A minibinder against a Streptomyces helicase-associated domain

The binder covered a patch of the target where strands expose isoleucine, leucine and proline side chains, with an adjoining loop and several arginines around the edge. The target was a helicase associated domain-containing protein from Streptomyces, possibly just one domain of it, and the binder was a helical protein of 89 residues. All structures here were predicted, and every outcome came from scoring their interfaces, with nothing measured.

Target sequence: MEGLGLTPRTAPATKEKGKGAGAFEHGITALTQYAAREGRVVVPRTHIELTPHGPVRLGTWISNTRTRRNKLTDQQRAQLAALGIDWAKAT

Starting binder sequence: SLSPAEEDEIVDDVIFDAVVRGFARVEAVLAGKPDGRLTAADATRLLAEFRVEATRIAETRLAGFSEANRREVVTSSLINLRRYLRRKQ

Backbone model:
Amino acid sequence: MEGLGLTPRTAPATKEKGKGAGAFEHGITALTQYAAREGRVVVPRTHIELTPHGPVRLGTWISNTRTRRNKLTDQQRAQLAALGIDWAKAT
Amino acid sequence: SLSPAEEDEIVDDVIFDAVVRGFARVEAVLAGKPDGRLTAADATRLLAEFRVEATRIAETRLAGFSEANRREVVTSSLINLRRYLRRKQ
Repeated sequence: MEGLGLTPRTAPATKEKGKGAGAFEHGITALTQYAAREGRVVVPRTHIELTPHGPVRLGTWISNTRTRRNKLTDQQRAQLAALGIDWAKAT
Repeated sequence: SLSPAEEDEIVDDVIFDAVVRGFARVEAVLAGKPDGRLTAADATRLLAEFRVEATRIAETRLAGFSEANRREVVTSSLINLRRYLRRKQ
């Protein structure tokens, strides 16, 4: 029923990171916070950003999102472009 | 047996857990600071404590893994905590 760590039930194969709407919004929150603080969107690969929703593996998240950029919706791409992510501005 | 990708994921999860513990400890110390800032002495002490804790976590959770994997846990965890500590000084 409920597993340790309060996960509701054992799901088949772990959820793919960066694909759920909530996971993307958590990444955008972390990137927005980072960019506002640092004045740029170059994130070290190992960086973990603490947000109100908890810690986010921001460096990994950006790398994975870039790799899978052809699967982003137009809205998601626009959100990244608005933050200054150069590869989100081109097809 | 585990693939290299599966090993990397486990190592990354251990790093994440160690860093989360470190963030929580820093927040607890900050809660006791009237100006919300760490002294240099606080940062030095916290970093030393984190190195010990990250080492113990790596030794416990990655006992069957390579020395390089355990070293990566300590190194990556400290890089993250060091960045955070600097922002709070």

At the start, the binder's first helix laid Phe16, Val19, Val20 and Phe23 across the target's Ile48, Leu50 and Pro55, while binder Asp13 formed a salt bridge with target Arg57. From the binder's third helix, Asn80 hydrogen-bonded to the backbone of target Thr46 and Ile48, and Arg87 lay against target Arg37 despite their like charges. Each step made one or more swaps in the current lead, initially this design, and was compared with it.

Step 1, V20L with Y84R, was far inferior by the score. Binder Leu20 rested on the target's Pro55 as valine had, and Arg84 lay against target Leu50, which tyrosine had only grazed. A bulkier side chain at 20 or a charge beside that leucine may have been unwelcome, but the contacts did not show a clear cause.

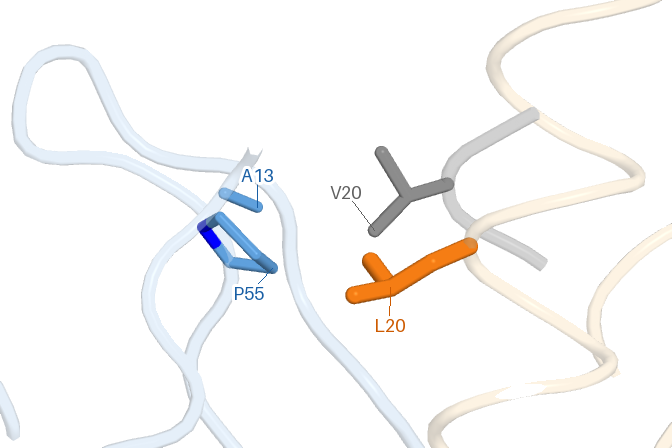
V20L near target Ala13 and Pro55, with the old side chain in gray, the new one in orange and target residues in blue. In every panel, a dashed line is a polar contact in that particular model; only those that persist from model to model count as bonds in the text.

Step 2 paired F16L with N80H and scored as greatly inferior. No reliable placement was predicted for this binder. It had given up both the ring spanning the target's Ile48, Pro55 and Arg57 and the amide that bonded to the target backbone, and either loss could have been responsible.

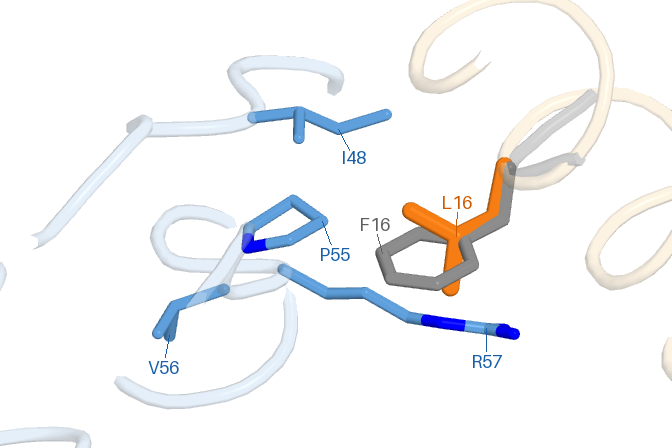
F16L, with the variant laid onto the earlier pose, beside target Ile48, Pro55, Val56 and Arg57.

In step 3, N80D alone was inferior by the score. Binder Asp80 lost the hydrogen bonds to target Thr46 and Ile48 and only brushed Ile48 and Leu50. The binder shifted, bringing its first helix into new contacts with target Leu50, Gly54 and Pro55 and taking Arg87 off target Arg37. Aspartate has nearly the shape of asparagine but cannot donate a hydrogen bond from its side chain, which suggests that the backbone here needed a neutral partner able to both donate and accept.

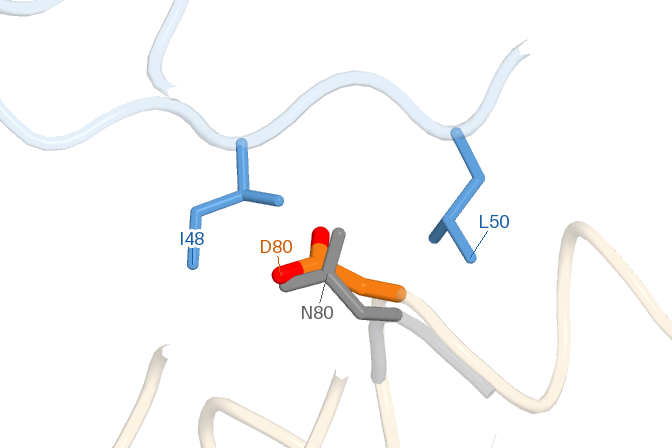
N80D, with the old binder laid onto the new pose, near target Ile48 and Leu50.

Step 4 combined D13E with N80D, and the score rated it far inferior. The changes of step 3 recurred, and binder Glu13 also lost the salt bridge to target Arg57. Since the drop was larger than with N80D alone, the length of the acid at 13 probably mattered as well as its charge.

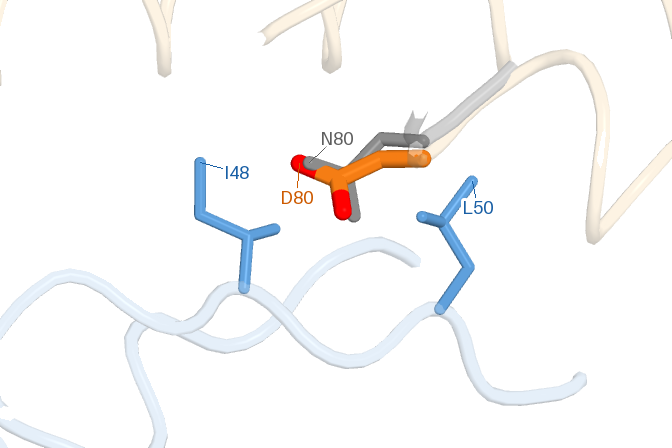
N80D in the double variant, with the old binder laid onto the new pose, beside target Ile48 and Leu50.

S76A, in step 5, was superior by the score and became the current lead. Binder Ser76 had hardly reached target Thr46, whereas alanine settled against it. A small nonpolar side chain plausibly suited the threonine's methyl group better than a hydroxyl did. Elsewhere, binder Arg87 gained a salt bridge with target Glu49, and Asn80 kept its hydrogen bonds while losing its packing against target Ile48.

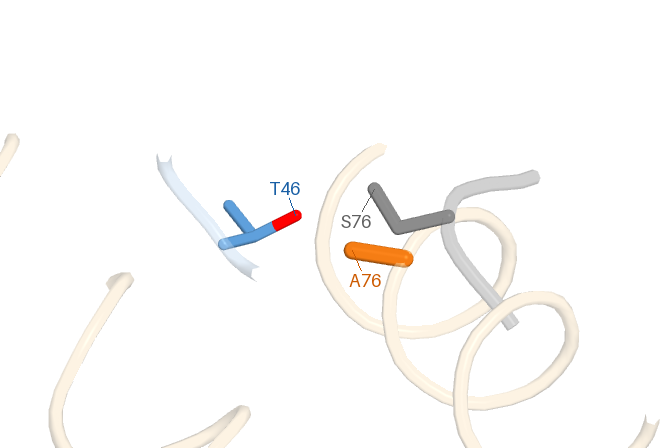
S76A beside target Thr46.

Step 6 introduced F16H and E72D, a pair that scored as much inferior. The prediction could not settle on a pose. Histidine is smaller and more polar than phenylalanine, a likely poor match for the target's Ile48 and Pro55, and shortening binder Glu72 may have disturbed its salt bridge with target Arg45.

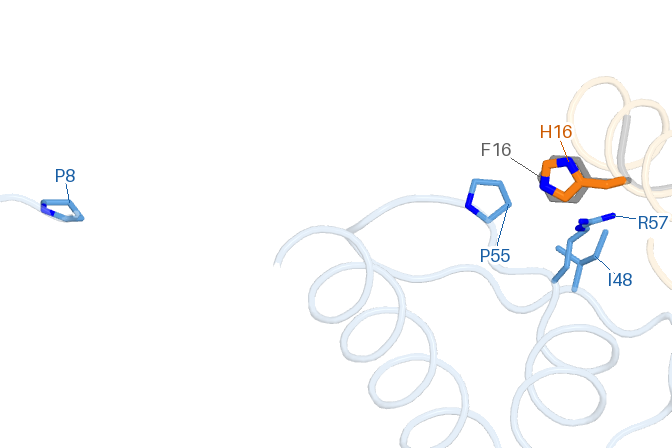
F16H with target Pro8, Ile48, Pro55 and Arg57.

With F16T, V20M and E27V, step 7 came out far inferior by the score. Binder Thr16 kept only target Pro55 of the ring's partners, Met20 reached target Leu50 as well as Pro55, and Val27 lost a faint contact with Leu50. As the binder moved, its Asp12 switched from target Arg45 to Arg57, and its Asp13 and Glu72 lost their salt bridges. The methionine's extra reach apparently could not make up for these losses.

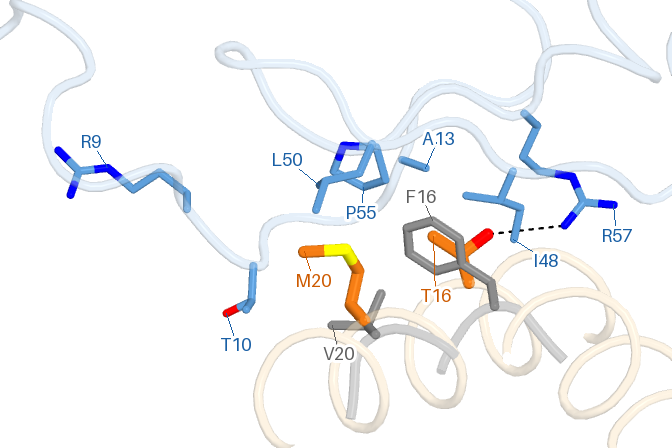
F16T and V20M among target Arg9, Thr10, Ala13, Ile48, Leu50, Pro55 and Arg57.

Step 8 made E72F and I79T, and the result, superior by the score, took over as the current lead. At binder position 72, a salt bridge with target Arg45 was exchanged for a ring resting on target Thr46, the residue Ala76 already touched. Position 79 had no lasting target contact before or after. More nonpolar cover for the threonine is a reasonable explanation, although neither swap was tried alone.

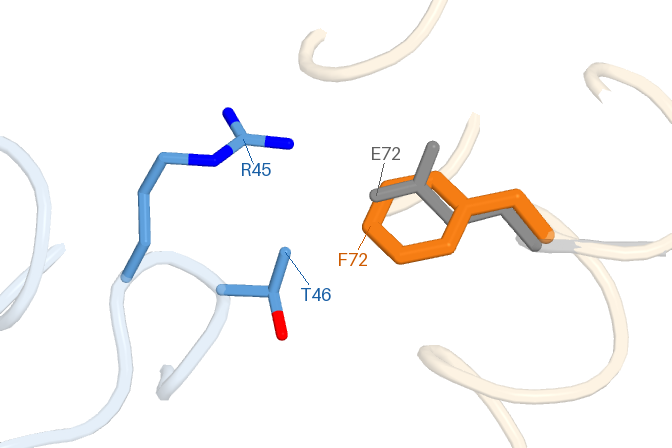
E72F beside target Arg45 and Thr46.

The swaps of step 9, I15Y, F23I and R87S, were together inferior by the score. Binder Tyr15 made fuller contact with target Thr46 and Ile48 than isoleucine had. However, Ile23 held only target Leu50 where phenylalanine had also covered Ile48, and Ser87 no longer reached target Arg37 or Glu49. The pose moved and binder Val20 left target Pro55, so the losses seem to have outweighed what the tyrosine added.

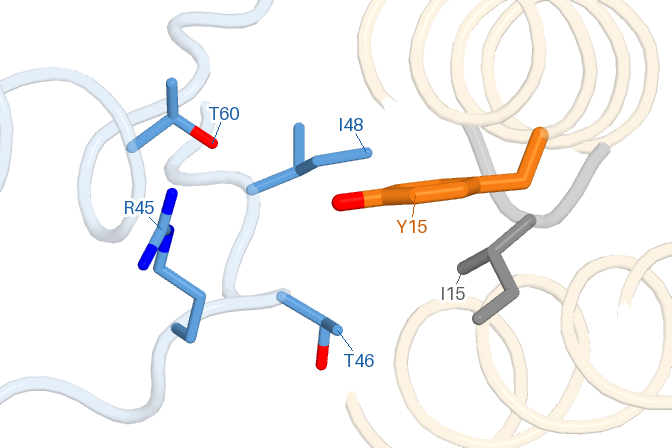
I15Y with target Arg45, Thr46, Ile48 and Thr60.

Step 10 tried E27K, N80A and R87K and was inferior by a wide margin. Binder Ala80 could not make the backbone hydrogen bonds, Lys27 had no stable contact, and Lys87 merely grazed target Gln33. The binder slid, so that its Val19 and Phe23 met target Pro55 in place of Val20, and Ala76 left target Thr46. The resemblance to step 3 suggests that Asn80 helped hold the binder in register.

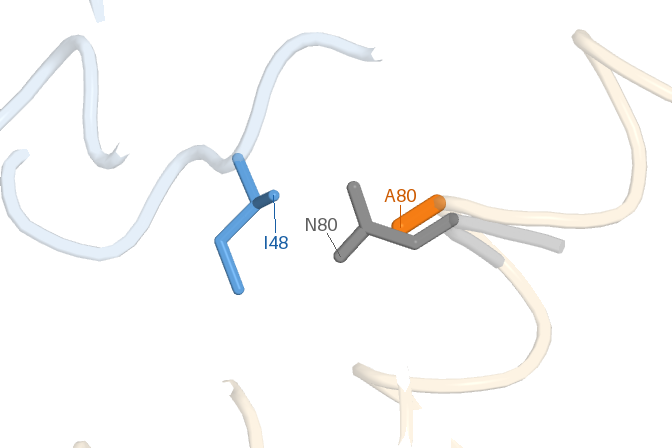
N80A, with the old binder laid onto the new pose, near target Ile48.

R25M, in step 11, was about level by the score, and the current lead was retained. Neither arginine nor methionine at this position in the binder's first helix kept any contact with the target, consistent with a site outside the interface.

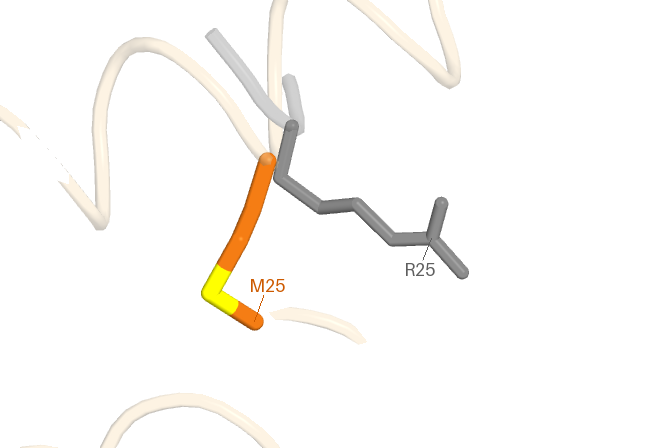
R25M, with no target residue close enough to be drawn.

In step 12, D12N and F16I proved far inferior by the score. Neutral binder Asn12 lost the salt bridge to target Arg45 and leaned on Arg57 instead, while Ile16 kept target Pro55 and Arg57 but missed Ala13 and Ile48. Binder Asp13 also lost its salt bridge, and Tyr84 came off target Leu50, where it had by then been resting. Charge pairing and nonpolar cover had thus thinned together.

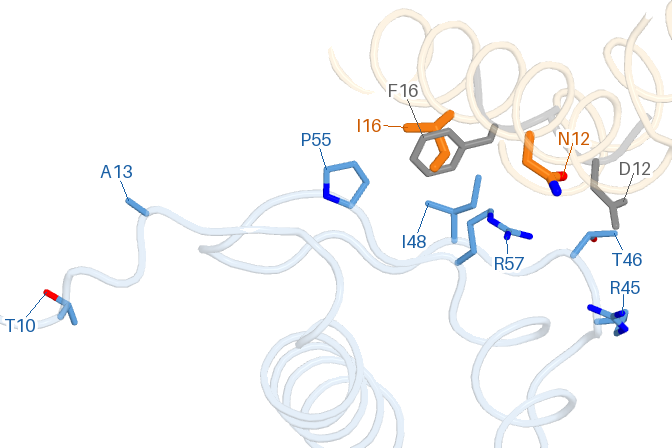
F16I and D12N among target Thr10, Ala13, Arg45, Thr46, Ile48, Pro55 and Arg57.

Step 13, I15M with R87K, scored as roughly equal and was not carried forward. Binder Met15 gained a firmer contact with target Ile48, and Lys87 stayed against target Arg37 but lacked the salt bridge to Glu49. The pose shifted, and binder Asp12 lost its pairing with target Arg45. Gains and losses may have cancelled, or these particular contacts may have counted for little.

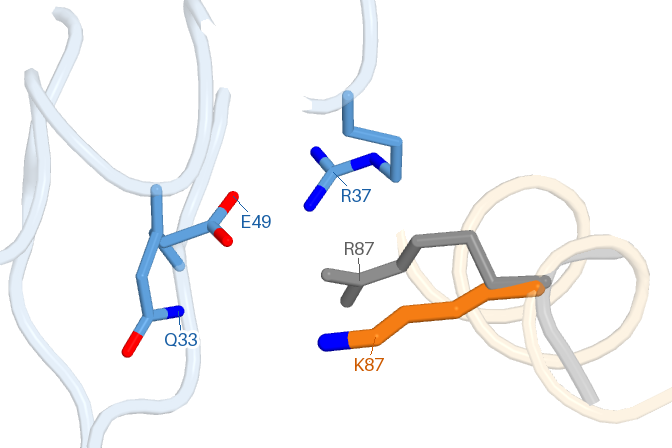
R87K, with the old binder laid onto the new pose, near target Gln33, Arg37 and Glu49.

For step 14 the swaps were D12K and F72Y, and the score found them greatly inferior. Binder Tyr72 sat on target Thr46 just as phenylalanine had. Lys12 gave up the salt bridge with target Arg45 and only skimmed Arg57 and Thr60. Because step 13 had lost that bridge without an overall cost, placing a positive charge among the target's arginines is the more likely problem, though the added hydroxyl at 72 cannot be excluded.

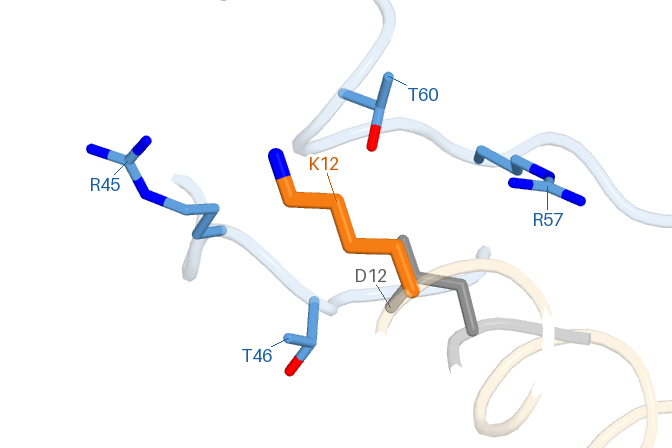
D12K with target Arg45, Thr46, Arg57 and Thr60.

Step 15 tested F16M by itself, which was inferior by the score. Binder Met16 still met the target's Ile48, Pro55 and Arg57, but it lost Ala13 and the pose shifted. Being nonpolar was evidently not enough. A broad, rigid ring probably fitted against the proline and the flat end of the arginine better than a flexible chain could.

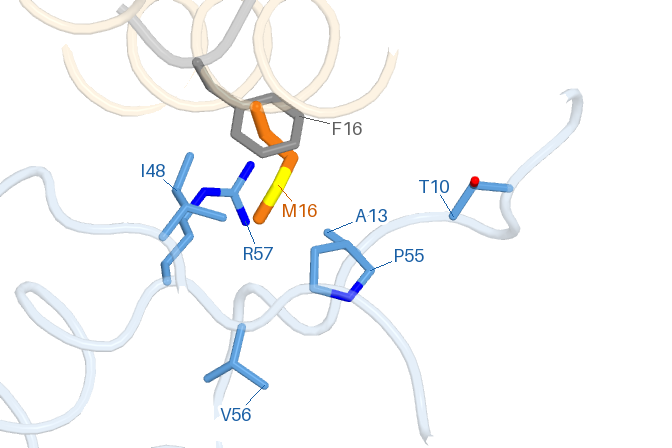
F16M among target Thr10, Ala13, Ile48, Pro55, Val56 and Arg57.

F23E and Y84F made up step 16, which ranked as far inferior by the score. No dependable pose emerged. Binder Phe23 had covered target Ile48 and Leu50, and a carboxylate would be costly to bury there. Removing the hydroxyl from binder Tyr84, which lay on target Leu50, looks the milder change, but the two were not separated.

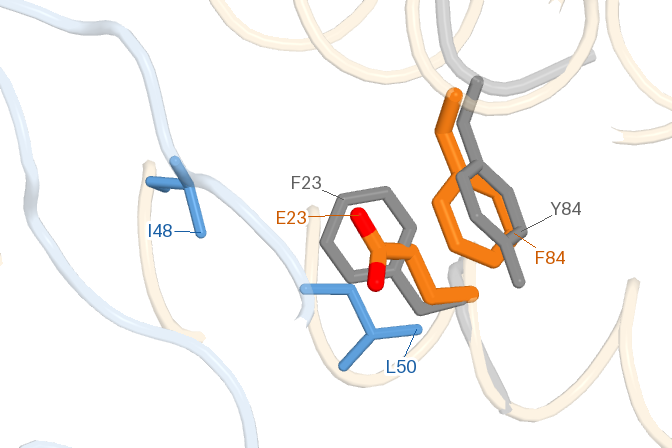
F23E and Y84F, with the variant laid onto the earlier pose, near target Ile48 and Leu50.

Step 17 brought in L81V, R83D and K88F, was superior by the score and supplied the new current lead. None of the three new binder residues held a target contact, and the change at 83 removed a hydrogen bond to target His47. The pose shifted. Taking two positive charges off the binder and adding a negative one might suit an arginine-rich target, but the contacts did not explain the gain.

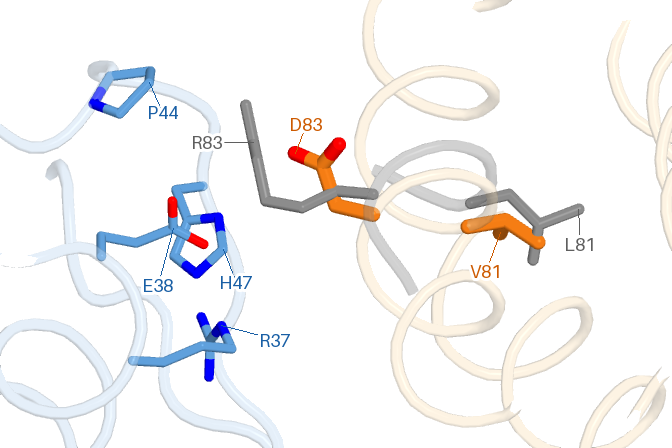
R83D and L81V with target Arg37, Glu38, Pro44 and His47.

In step 18, F16I with D17Y was inferior by the score. Position 17 of the binder stayed clear of the target, and Ile16 touched the same target residues as the ring had, Ile48, Pro55 and Arg57. Even so, the binder moved and its Phe23 lost target Ile48. As with methionine, reaching the same partners did not appear to reproduce the ring's fit.

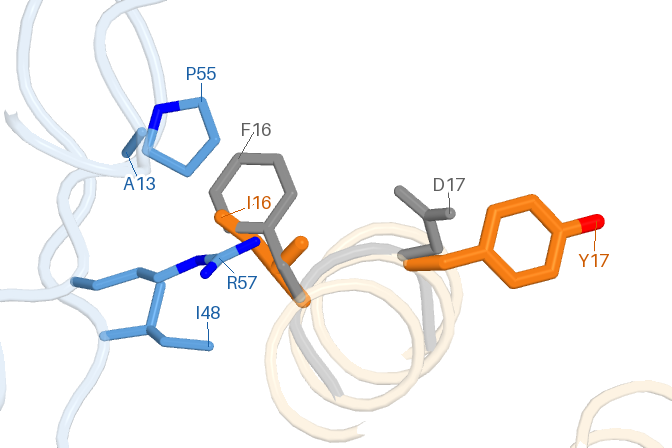
F16I and D17Y, with the old binder laid onto the new pose, near target Ala13, Ile48, Pro55 and Arg57.

Step 19 joined F16I, R21I and R87E, and the score placed it as far inferior. The binder had no trustworthy predicted position. Its Arg21 had not been in steady contact with the target, and Glu87 might have been expected to relieve the repulsion from target Arg37. Any such benefit failed to rescue a design lacking Phe16, and the effect of each swap remained unknown.

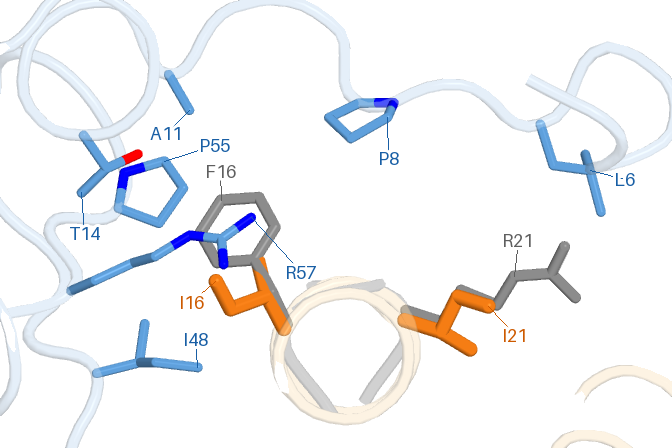
F16I and R21I, with the variant laid onto the earlier pose, among target Leu6, Pro8, Ala11, Thr14, Ile48, Pro55 and Arg57.

The best design was the one from step 17, carrying E72F, S76A, I79T, L81V, R83D and K88F. It was far superior to the start by the score, and its interface was predicted with confidence.

Final binder sequence: SLSPAEEDEIVDDVIFDAVVRGFARVEAVLAGKPDGRLTAADATRLLAEFRVEATRIAETRLAGFSEANRRFVVTASLTNVRDYLRRFQ

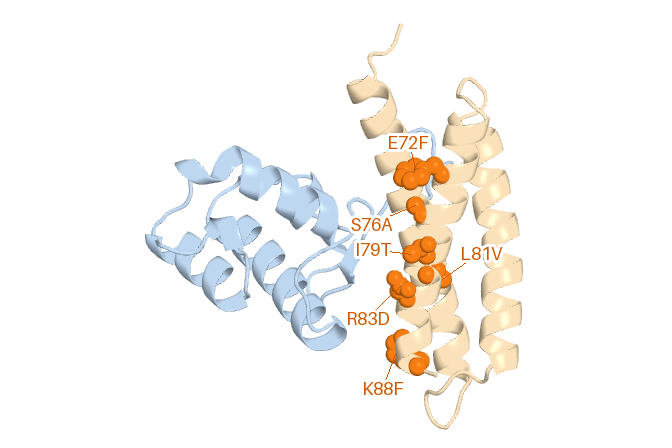
The whole final complex, with the target in pale blue, the binder in pale orange and the side chains that differ from the start as orange spheres.

The predictions favored a binder that covers the target's Ile48, Leu50 and Pro55 with nonpolar side chains. Phenylalanine at binder position 16 had the strongest support, since every design that replaced it was inferior, including the single swap to methionine. Phe23, Val19, Val20 and Tyr84 completed that cover. Asparagine was preferred at binder position 80, where it bonded to the backbone of target Thr46 and Ile48. Target Thr46 also appeared to suit nonpolar neighbors, alanine at binder position 76 and, less certainly, phenylalanine at 72.

At the edge, the predictions favored aspartates at binder positions 12 and 13, facing target Arg45 and Arg57. Binder Arg87 remained beside target Arg37, but lysine was tolerated there in one design, and no step isolated its role. The changes to avoid, on this computed evidence, are removing the ring at 16 or the amide at 80 and, judging from combined swaps, putting a charge at 23, a positive residue at 12 or a longer acid at 13.